# Edits to a minibinder against a Phytophthora NPP1-type protein

The target is a necrosis inducing-like protein of the NPP1 type, from Phytophthora.

Target sequence: MNFRVLLVKFKPQLHLKEGCHPYPAVQEDGSVSGGLKWAGKQGGDCKGSKLGSQVYARSTWFGDVWAIMYAWYFPKGREAVSMHPYARFFGHRHNWEYAIVWIDNPALDDPAILGVSMSAATSYSKRAPPMAKYLDGDSLKVEYYSNAVVASTALRLTKTKGEFQDLVTWDQLPDAARNALIDTDWDTTLFNTAGAKFPLKDGVFNETLAKAYPL

Starting binder: MTREEFAAMLNKSHEESKHKGDVTEKELREALARLREAVAKSNLSAKAKMYINDLIDIILDELDKGAVTKQEKKFFWLLAQYLIKYAKANQ

Computed backbone of the complex, before any changes:
Amino acid sequence: MNFRVLLVKFKPQLHLKEGCHPYPAVQEDGSVSGGLKWAGKQGGDCKGSKLGSQVYARSTWFGDVWAIMYAWYFPKGREAVSMHPYARFFGHRHNWEYAIVWIDNPALDDPAILGVSMSAATSYSKRAPPMAKYLDGDSLKVEYYSNAVVASTALRLTKTKGEFQDLVTWDQLPDAARNALIDTDWDTTLFNTAGAKFPLKDGVFNETLAKAYPL
Amino acid sequence: MTREEFAAMLNKSHEESKHKGDVTEKELREALARLREAVAKSNLSAKAKMYINDLIDIILDELDKGAVTKQEKKFFWLLAQYLIKYAKANQ
Repeated sequence: MNFRVLLVKFKPQLHLKEGCHPYPAVQEDGSVSGGLKWAGKQGGDCKGSKLGSQVYARSTWFGDVWAIMYAWYFPKGREAVSMHPYARFFGHRHNWEYAIVWIDNPALDDPAILGVSMSAATSYSKRAPPMAKYLDGDSLKVEYYSNAVVASTALRLTKTKGEFQDLVTWDQLPDAARNALIDTDWDTTLFNTAGAKFPLKDGVFNETLAKAYPL
Repeated sequence: MTREEFAAMLNKSHEESKHKGDVTEKELREALARLREAVAKSNLSAKAKMYINDLIDIILDELDKGAVTKQEKKFFWLLAQYLIKYAKANQ
């Protein structure tokens, strides 16, 4: 079965409310993004890459449902560790956010979305099923924004149409690029920060599916 | 360093800054230079060194733009002293 067709079918739209545009995390030769210093405006100096933008996807069976994780890379993010008067000085290089689309059966002629999950710092936003207003056909509409409660960037459902990024599937990545994503320590903080882990890495991927399961 | 330890360092720097005399741009730049040197000599992890150096660069960039307030200069001067102590404790 060719799961790429399925991953294209359910690929979300991303609306950028606040912060960076998504950037390529890795090149075909295994070169990784160095990220950006988090100075100034949250979205400063990161409103698009000349190299384009990508969404990285991996899928698997999770019990009786098929889970598709779509991950976006942003060259910087914000942290929740500082008092708010100095917040503009605190953040981190590299930020990963993801949405998970949970479908009933990839072998059906018309697989159905059973639920969705989105990264929200150390927690998850879950809906099962998502309301029709948050879909454009089979594509979930998600929004990258600053969540004041968790003092971090996050994803949420939106009615606002976003843009599609070029799909890069886990299985179709060149070996050099896949290994670079796995081998890079994306956490450049003094302490482990939410959004600083690459979510498609073995172990992290399975753990995240278990915690984000909405059904 | 844990998230809680760093937060405590920030809170302590903030509280002390309320009662600290003015810090000039030159004084802050000198403190940041000492911090960069202490970090370079330390046995801190590559992650910790990169983070502290990125923070220094961010403050310097804002200083170059004239965008650092009087209160922020006091705060970052104090934070630099605490981070220097931290870096030296890890030599």

All structures and binding changes described here are computed predictions, not measurements.

## Asp3, Met14 and Tyr54

Aspartate in place of Arg3, methionine in place of His14 and tyrosine in place of Asp54 together have no predicted effect on binding. In the binder's helix 1, Asp3 keeps target Phe191 but loses Val81, and Met14 forfeits a hydrogen bond to target Tyr86. In helix 3, Tyr54 still lies against target Trp38 but gives up Lys37 and the salt bridge to Arg93. These losses appear tolerable, and the starting design remains the incumbent, the best design so far.

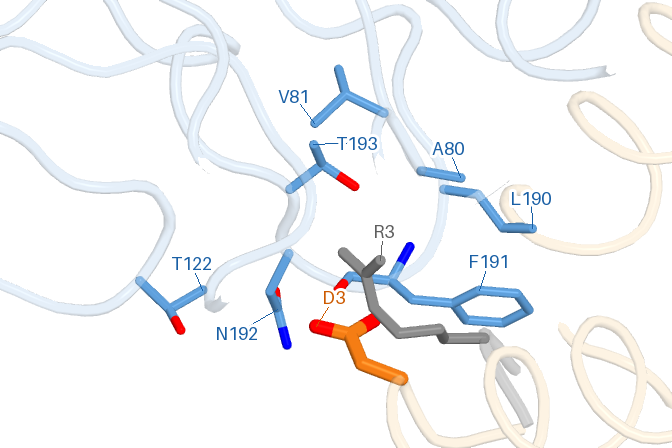
Aspartate (orange) in place of Arg3 (gray), with target residues including Val81 and Phe191 in blue. Only one of the repeated predictions is pictured each time, with dashes for its possible hydrogen bonds; the description keeps to bonds found in a majority of the models.

## Glu50 and Ile75

With glutamate in place of Met50 and isoleucine in place of Phe75, the binder is predicted to bind more loosely. Met50 only grazes the target, whereas Phe75 in helix 4 spans target Tyr86 and Phe90. The smaller isoleucine misses Phe90, and binder Gln71 loses its hydrogen bond to target Tyr86. Reduced aromatic packing is a plausible cause, though neither edit is isolated.

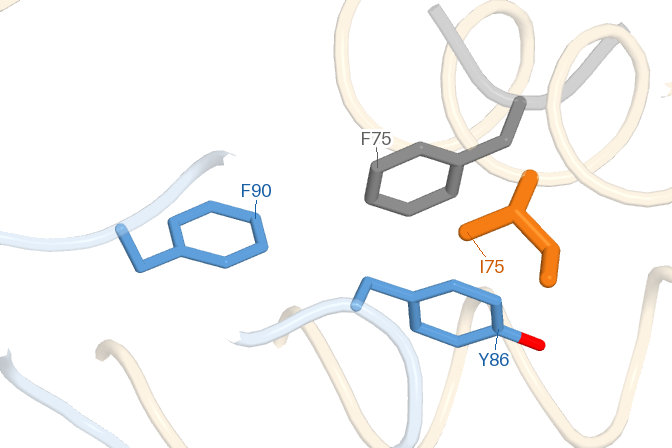
Isoleucine in place of Phe75, with target Tyr86 and Phe90.

## Gln47, Asn57 and Lys62

Glutamine in place of Lys47, asparagine in place of Asp57 and lysine in place of Glu62, all within helix 3, have a neutral influence on predicted binding. Salt bridges to target Asp185, Lys37 and Arg88 disappear, and Lys62 brings a positive charge near that arginine. Gln47 still rests on target Asp185 and Asp187, and Lys62 on target Phe89, suggesting that these charge pairs are dispensable here.

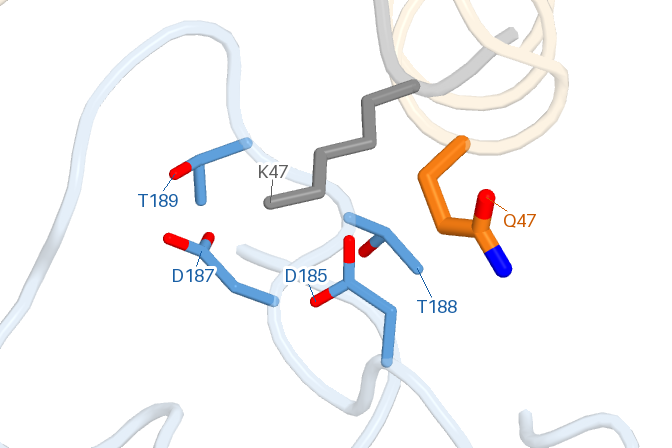
Glutamine in place of Lys47, with target Asp185, Asp187 and Thr188.

## Val58 and Val67

Predicted affinity with valine in place of both Ile58 and Ala67 is improved, and this variant becomes the incumbent. Val58 in helix 3 meets target Trp38, Ala39 and Phe89 as isoleucine does, and loop residue 67 keeps its backbone hydrogen bond to target Arg88. Binder Ile59 eases away from target Phe89. The contacts do not explain the gain.

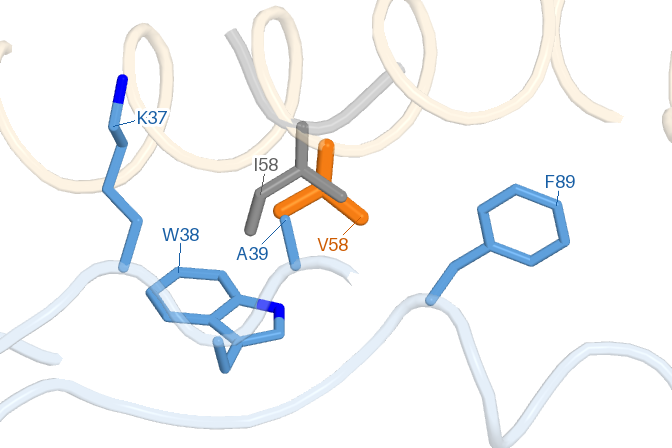
Valine in place of Ile58, with target Trp38, Ala39 and Phe89.

## Thr3, Gly59 and Trp72

For the variant with threonine in place of Arg3, glycine in place of Ile59 and tryptophan in place of Glu72, we would expect binding far weaker than the incumbent's. Thr3 retains target Phe191. Trp72 in helix 4 preserves glutamate's packing but not its salt bridge to target Arg88, and hydrogen bonds from binder Val67 and Gln71 also vanish. Glycine may additionally destabilize helix 3, so the blame cannot be apportioned.

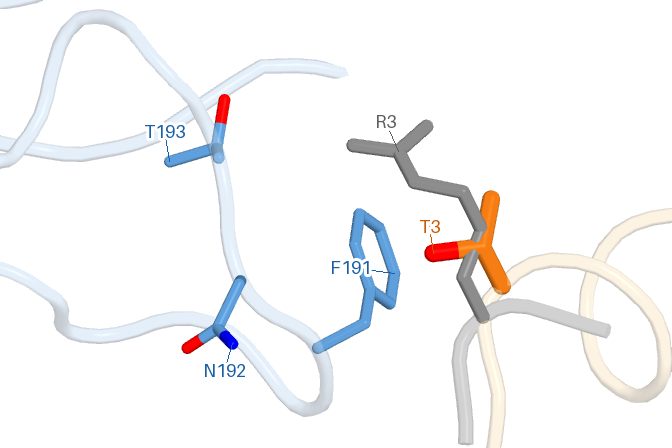
Threonine in place of Arg3, with target Phe191, Asn192 and Thr193.

## Asn54, Tyr76 and Phe79

Asparagine in place of Asp54, tyrosine in place of Phe76 and phenylalanine in place of Leu79 are together predicted to be strongly unfavorable. Asn54 loses target Lys37 and the Arg93 salt bridge. In helix 4, Tyr76 trades target Phe90 for a hydrogen bond to Arg88, while Phe79 reaches target Phe89. Since the Tyr54 variant tolerates losing the same bridge, a polar hydroxyl among the aromatic rings is a reasonable suspect.

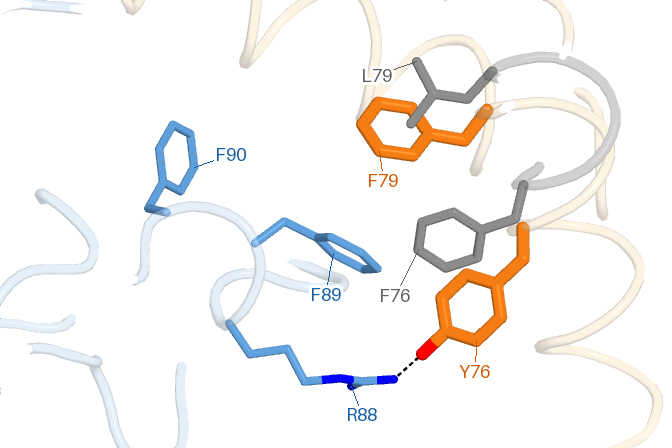
Tyrosine in place of Phe76 and phenylalanine in place of Leu79, with target Arg88, Phe89 and Phe90.

## Glu10 and Ala68

With glutamate in place of Leu10 and alanine in place of Val68, the binder is expected to bind as before. Glu10 in helix 1 keeps target Phe90 and adds Met83, perhaps because its methylene groups stand in for leucine. Loop position 68 only brushes target Arg88 with either side chain. Neither edit is kept.

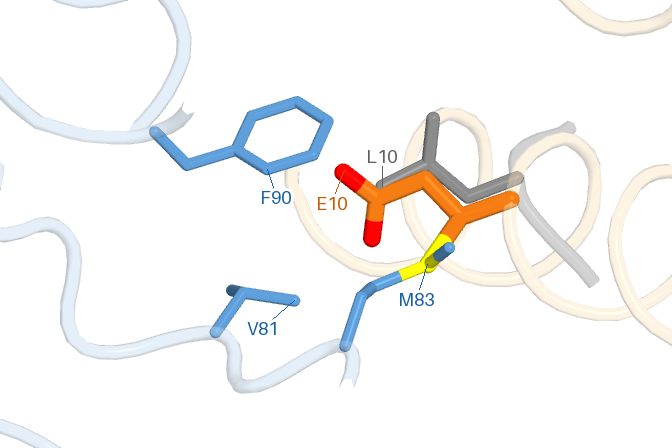
Glutamate in place of Leu10, with target Val81, Met83 and Phe90.

## Trp58 and Arg65

Tryptophan in place of Val58 and arginine in place of Lys65, within helix 3, are predicted to disfavor binding. The indole adds contact with target Gly40 and a hydrogen bond to the Arg88 backbone, while Arg65 makes no lasting contact. However, binder Val67 loses its hydrogen bond to target Arg88, and binder Phe76 leaves target Phe90. Bulk at position 58 may displace its neighbors.

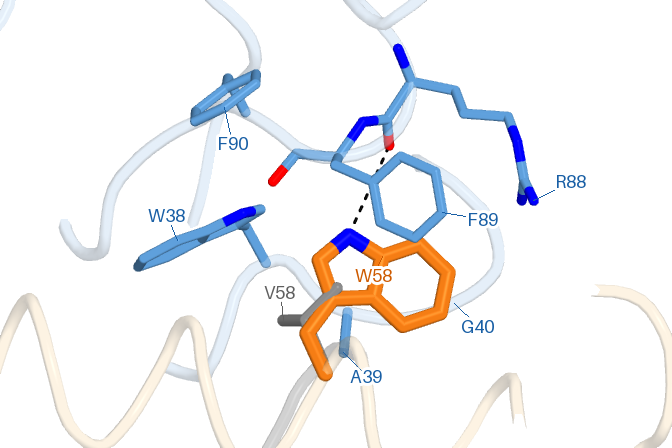
Tryptophan in place of Val58, with target Trp38, Gly40, Arg88 and Phe89.

## Val48 and Thr50

Predicted affinity with valine in place of Ala48 and threonine in place of Met50 is unaltered, so the incumbent stands. In helix 3, Val48 settles against target Leu190 while Thr50 loses methionine's marginal contacts. Binder Lys47 shifts its salt bridge from target Asp185 to Asp187, in what looks like an even exchange overall.

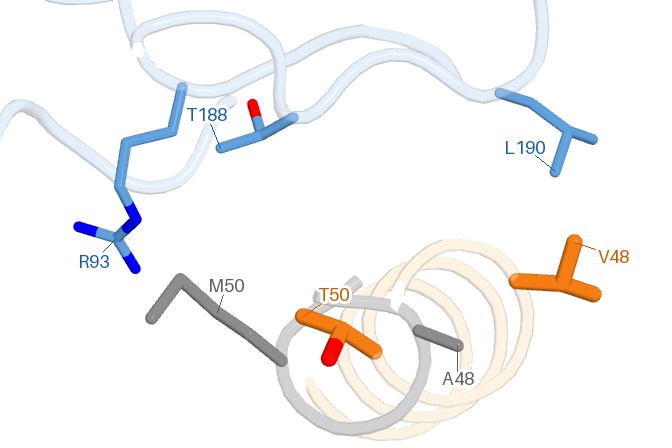
Valine in place of Ala48 and threonine in place of Met50, with target Arg93, Thr188 and Leu190.

## Gln7, Lys48 and Ala67

For glutamine in place of Ala7, lysine in place of Ala48 and alanine in place of Val67, we would expect binding stronger than the incumbent's. All three edits are carried forward. Gln7 extends from helix 1 to target Val81 and Ser82, hydrogen bonding to the serine's backbone, and Lys48 lies against target Leu190. Position 67 regains its original residue and keeps its backbone bond. The longer side chains may help by reaching surface that alanine cannot, but none can be credited alone.

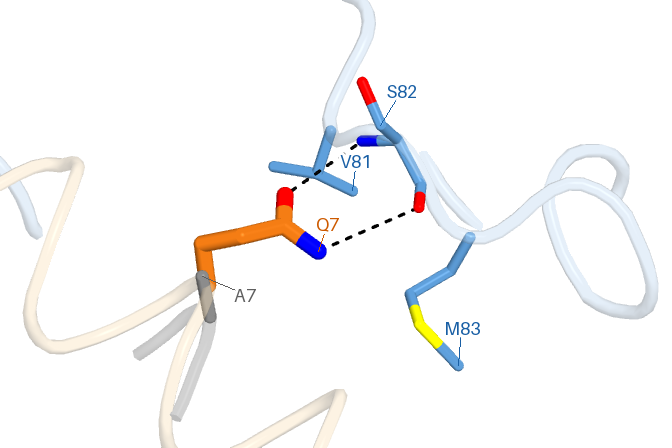
Glutamine in place of Ala7, with target Val81, Ser82 and Met83.

## Tyr55 and Asp86

Tyrosine in place of Leu55 and aspartate in place of the binder's own Tyr86 are predicted to be highly unfavorable. Leu55 in helix 3 touches both target Trp38 and Phe90, whereas tyrosine retains only Phe90. Asp86 in helix 4 loses a faint contact with target Leu190, and binder Leu10 and His14 leave target Met83. Either a poorly fitting ring or the new charge could be responsible.

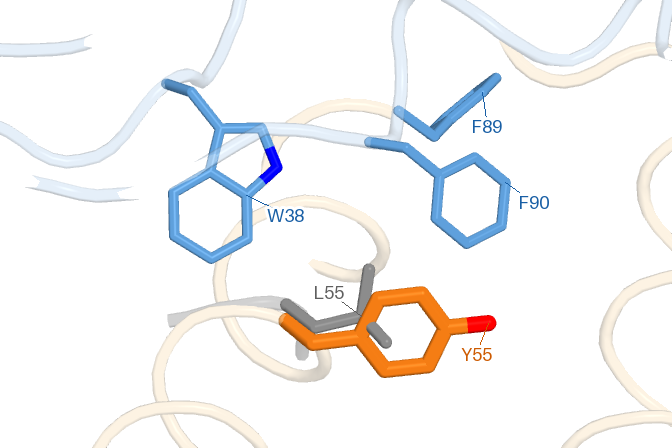
Tyrosine in place of Leu55, with target Trp38, Phe89 and Phe90.

## Ser47 and Met55

With serine in place of Lys47 and methionine in place of Leu55, the binder is predicted to bind as before. Lys47 makes only glancing contact in this incumbent, while serine hydrogen bonds to target Asp185 and touches Thr188. Met55 loses target Trp38 just as tyrosine does, so that loss alone seems not to explain the preceding result. The incumbent is retained.

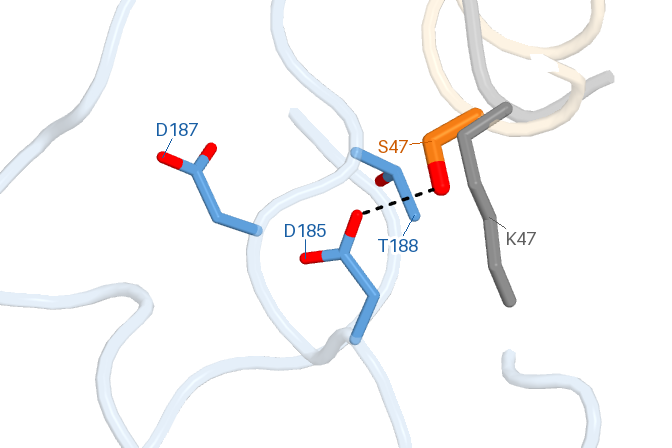
Serine in place of Lys47, with target Asp185, Asp187 and Thr188.

## Phe1 and Arg75

Phenylalanine in place of Met1 and arginine in place of Phe75 strongly disfavor binding in the prediction. Either N-terminal residue rests on target Leu190. Arg75, however, loses target Phe90, and binder His14 detaches from target Met83 and Tyr86. Together with the Ile75 variant, this suggests that the site needs an aromatic ring and suits a charge poorly.

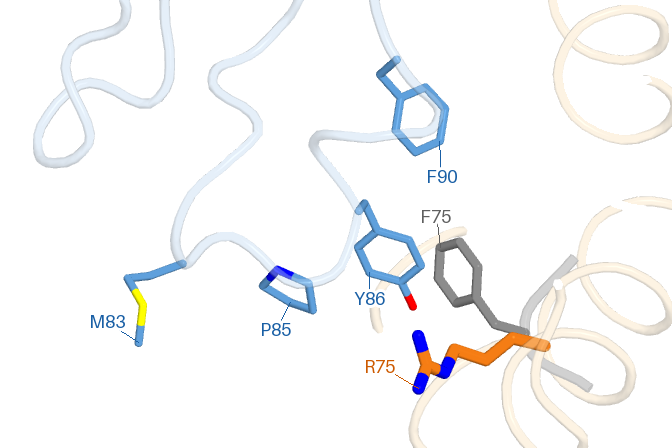
Arginine in place of Phe75, with target Met83, Tyr86 and Phe90.

## Ser48, Leu50 and Pro76

Predicted affinity with serine in place of Lys48, leucine in place of Met50 and proline in place of Phe76 is compromised. Ser48 nearly loses target Leu190, Leu50 leaves target Arg93, and Pro76 surrenders most of the packing against target Phe89 and Phe90. Proline may also distort helix 4, consistent with binder Gln71 losing its hydrogen bond to target Tyr86.

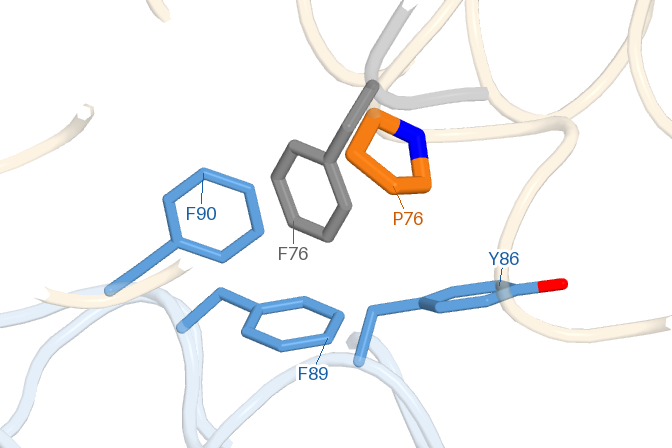
Proline in place of Phe76, with target Tyr86, Phe89 and Phe90.

## Tyr57 and Phe79

For tyrosine in place of Asp57 and phenylalanine in place of Leu79, we would expect binding stronger than the incumbent's, and both edits are adopted. Tyr57 gives up the salt bridge to target Lys37 but lies across both Lys37 and Ala39, while Phe79 maintains contact with target Phe90. Broader packing may outweigh the lost charge pair. Phe79 alone is thus unlikely to explain the poor result alongside Asn54 and Tyr76.

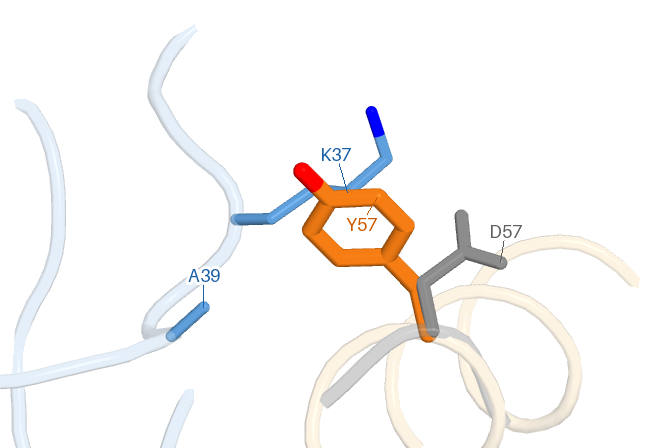
Tyrosine in place of Asp57, with target Lys37 and Ala39.

## Tyr7 and Tyr67

Tyrosine in place of both Gln7 and Ala67 has no predicted effect, leaving the incumbent unchanged. Gln7 by now only skims target His84, whereas Tyr7 hydrogen bonds to target Glu79 and touches Phe191, without evident benefit. Position 67 still engages target Arg88 through its backbone, which may explain its tolerance of different side chains.

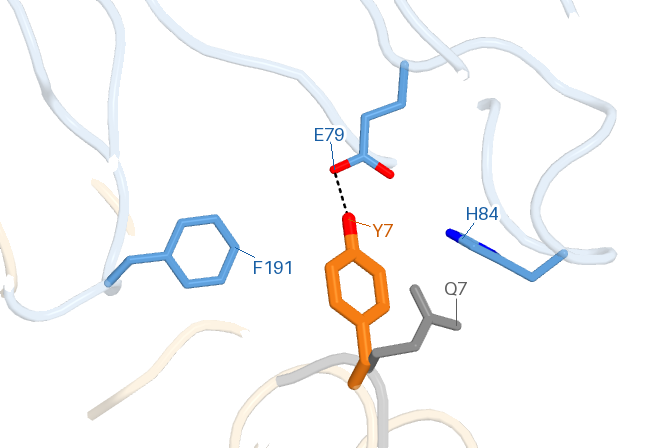
Tyrosine in place of Gln7, with target Glu79, His84 and Phe191.

## Gln57, Gln72 and Tyr83

With glutamine in place of both Tyr57 and Glu72, and tyrosine in place of Leu83, the binder is expected to bind more loosely. Gln57 loses the ring's packing against target Lys37 and Ala39, and neutral Gln72 cannot form the salt bridge to target Arg88. Binder position 83 in helix 4 has little target contact either way, making the first two edits the likelier causes.

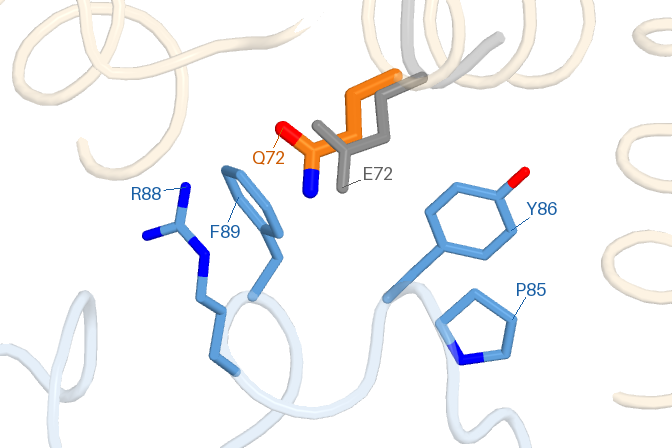
Glutamine in place of Glu72, with target Tyr86, Arg88 and Phe89.

## Ser47 and Val54

Serine in place of Lys47 and valine in place of Asp54, within helix 3, are predicted to disfavor binding sharply. Ser47 loses this incumbent's salt bridge to target Asp185 and hydrogen bond to the Asp187 backbone. Val54 loses the bridge to target Arg93, and neighboring residues slip off target Trp38 and Ala39. Earlier variants tolerate each bridge's absence, so the cause may be their joint loss or valine's branched shape.

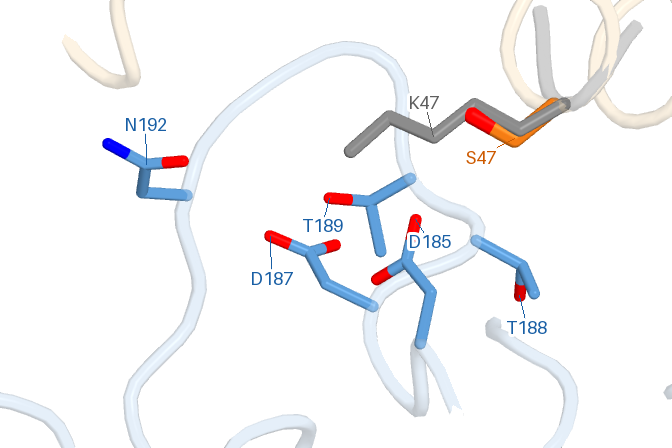
Serine in place of Lys47, with target Asp185, Asp187, Thr188 and Thr189.

## The final design and the target's preferences

The best design carries glutamine in place of Ala7, lysine in place of Ala48, tyrosine in place of Asp57, valine in place of Ile58 and phenylalanine in place of Leu79. It is predicted to bind far better than the start, through a confidently modelled interface.

Final binder: MTREEFQAMLNKSHEESKHKGDVTEKELREALARLREAVAKSNLSAKKKMYINDLIYVILDELDKGAVTKQEKKFFWLFAQYLIKYAKANQ

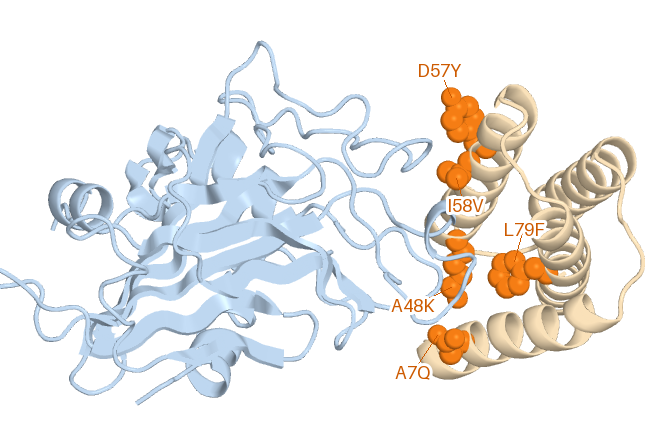
The final complex, with the target pale blue, the binder pale orange and side chains that differ from the start as orange spheres.

The predictions favor a nonpolar face against target Trp38, Tyr86, Phe89 and Phe90. On the binder, this means phenylalanine at 75, 76 and probably 79, leucine or methionine at 55, and a compact valine at 58, with tyrosine at 57 covering target Lys37 and Ala39. Binder Phe6, Tyr51 and Ile52 cover target Leu190, although no variant tests them.

Around this face, the favored designs keep binder Glu72 paired with target Arg88, binder Asp54 with target Arg93, and binder His14 and Gln71 hydrogen bonded to target Tyr86, though one variant tolerates Met14 with Tyr54. Binder positions 7, 10, 62 and 67 appear permissive.

The predictions argue against replacing binder Phe75, Phe76 or Glu72, placing large rings at 55 or 58, using asparagine or valine at 54, and putting glycine or proline into the contacting helices. Each preference is inferred from edits made in combination.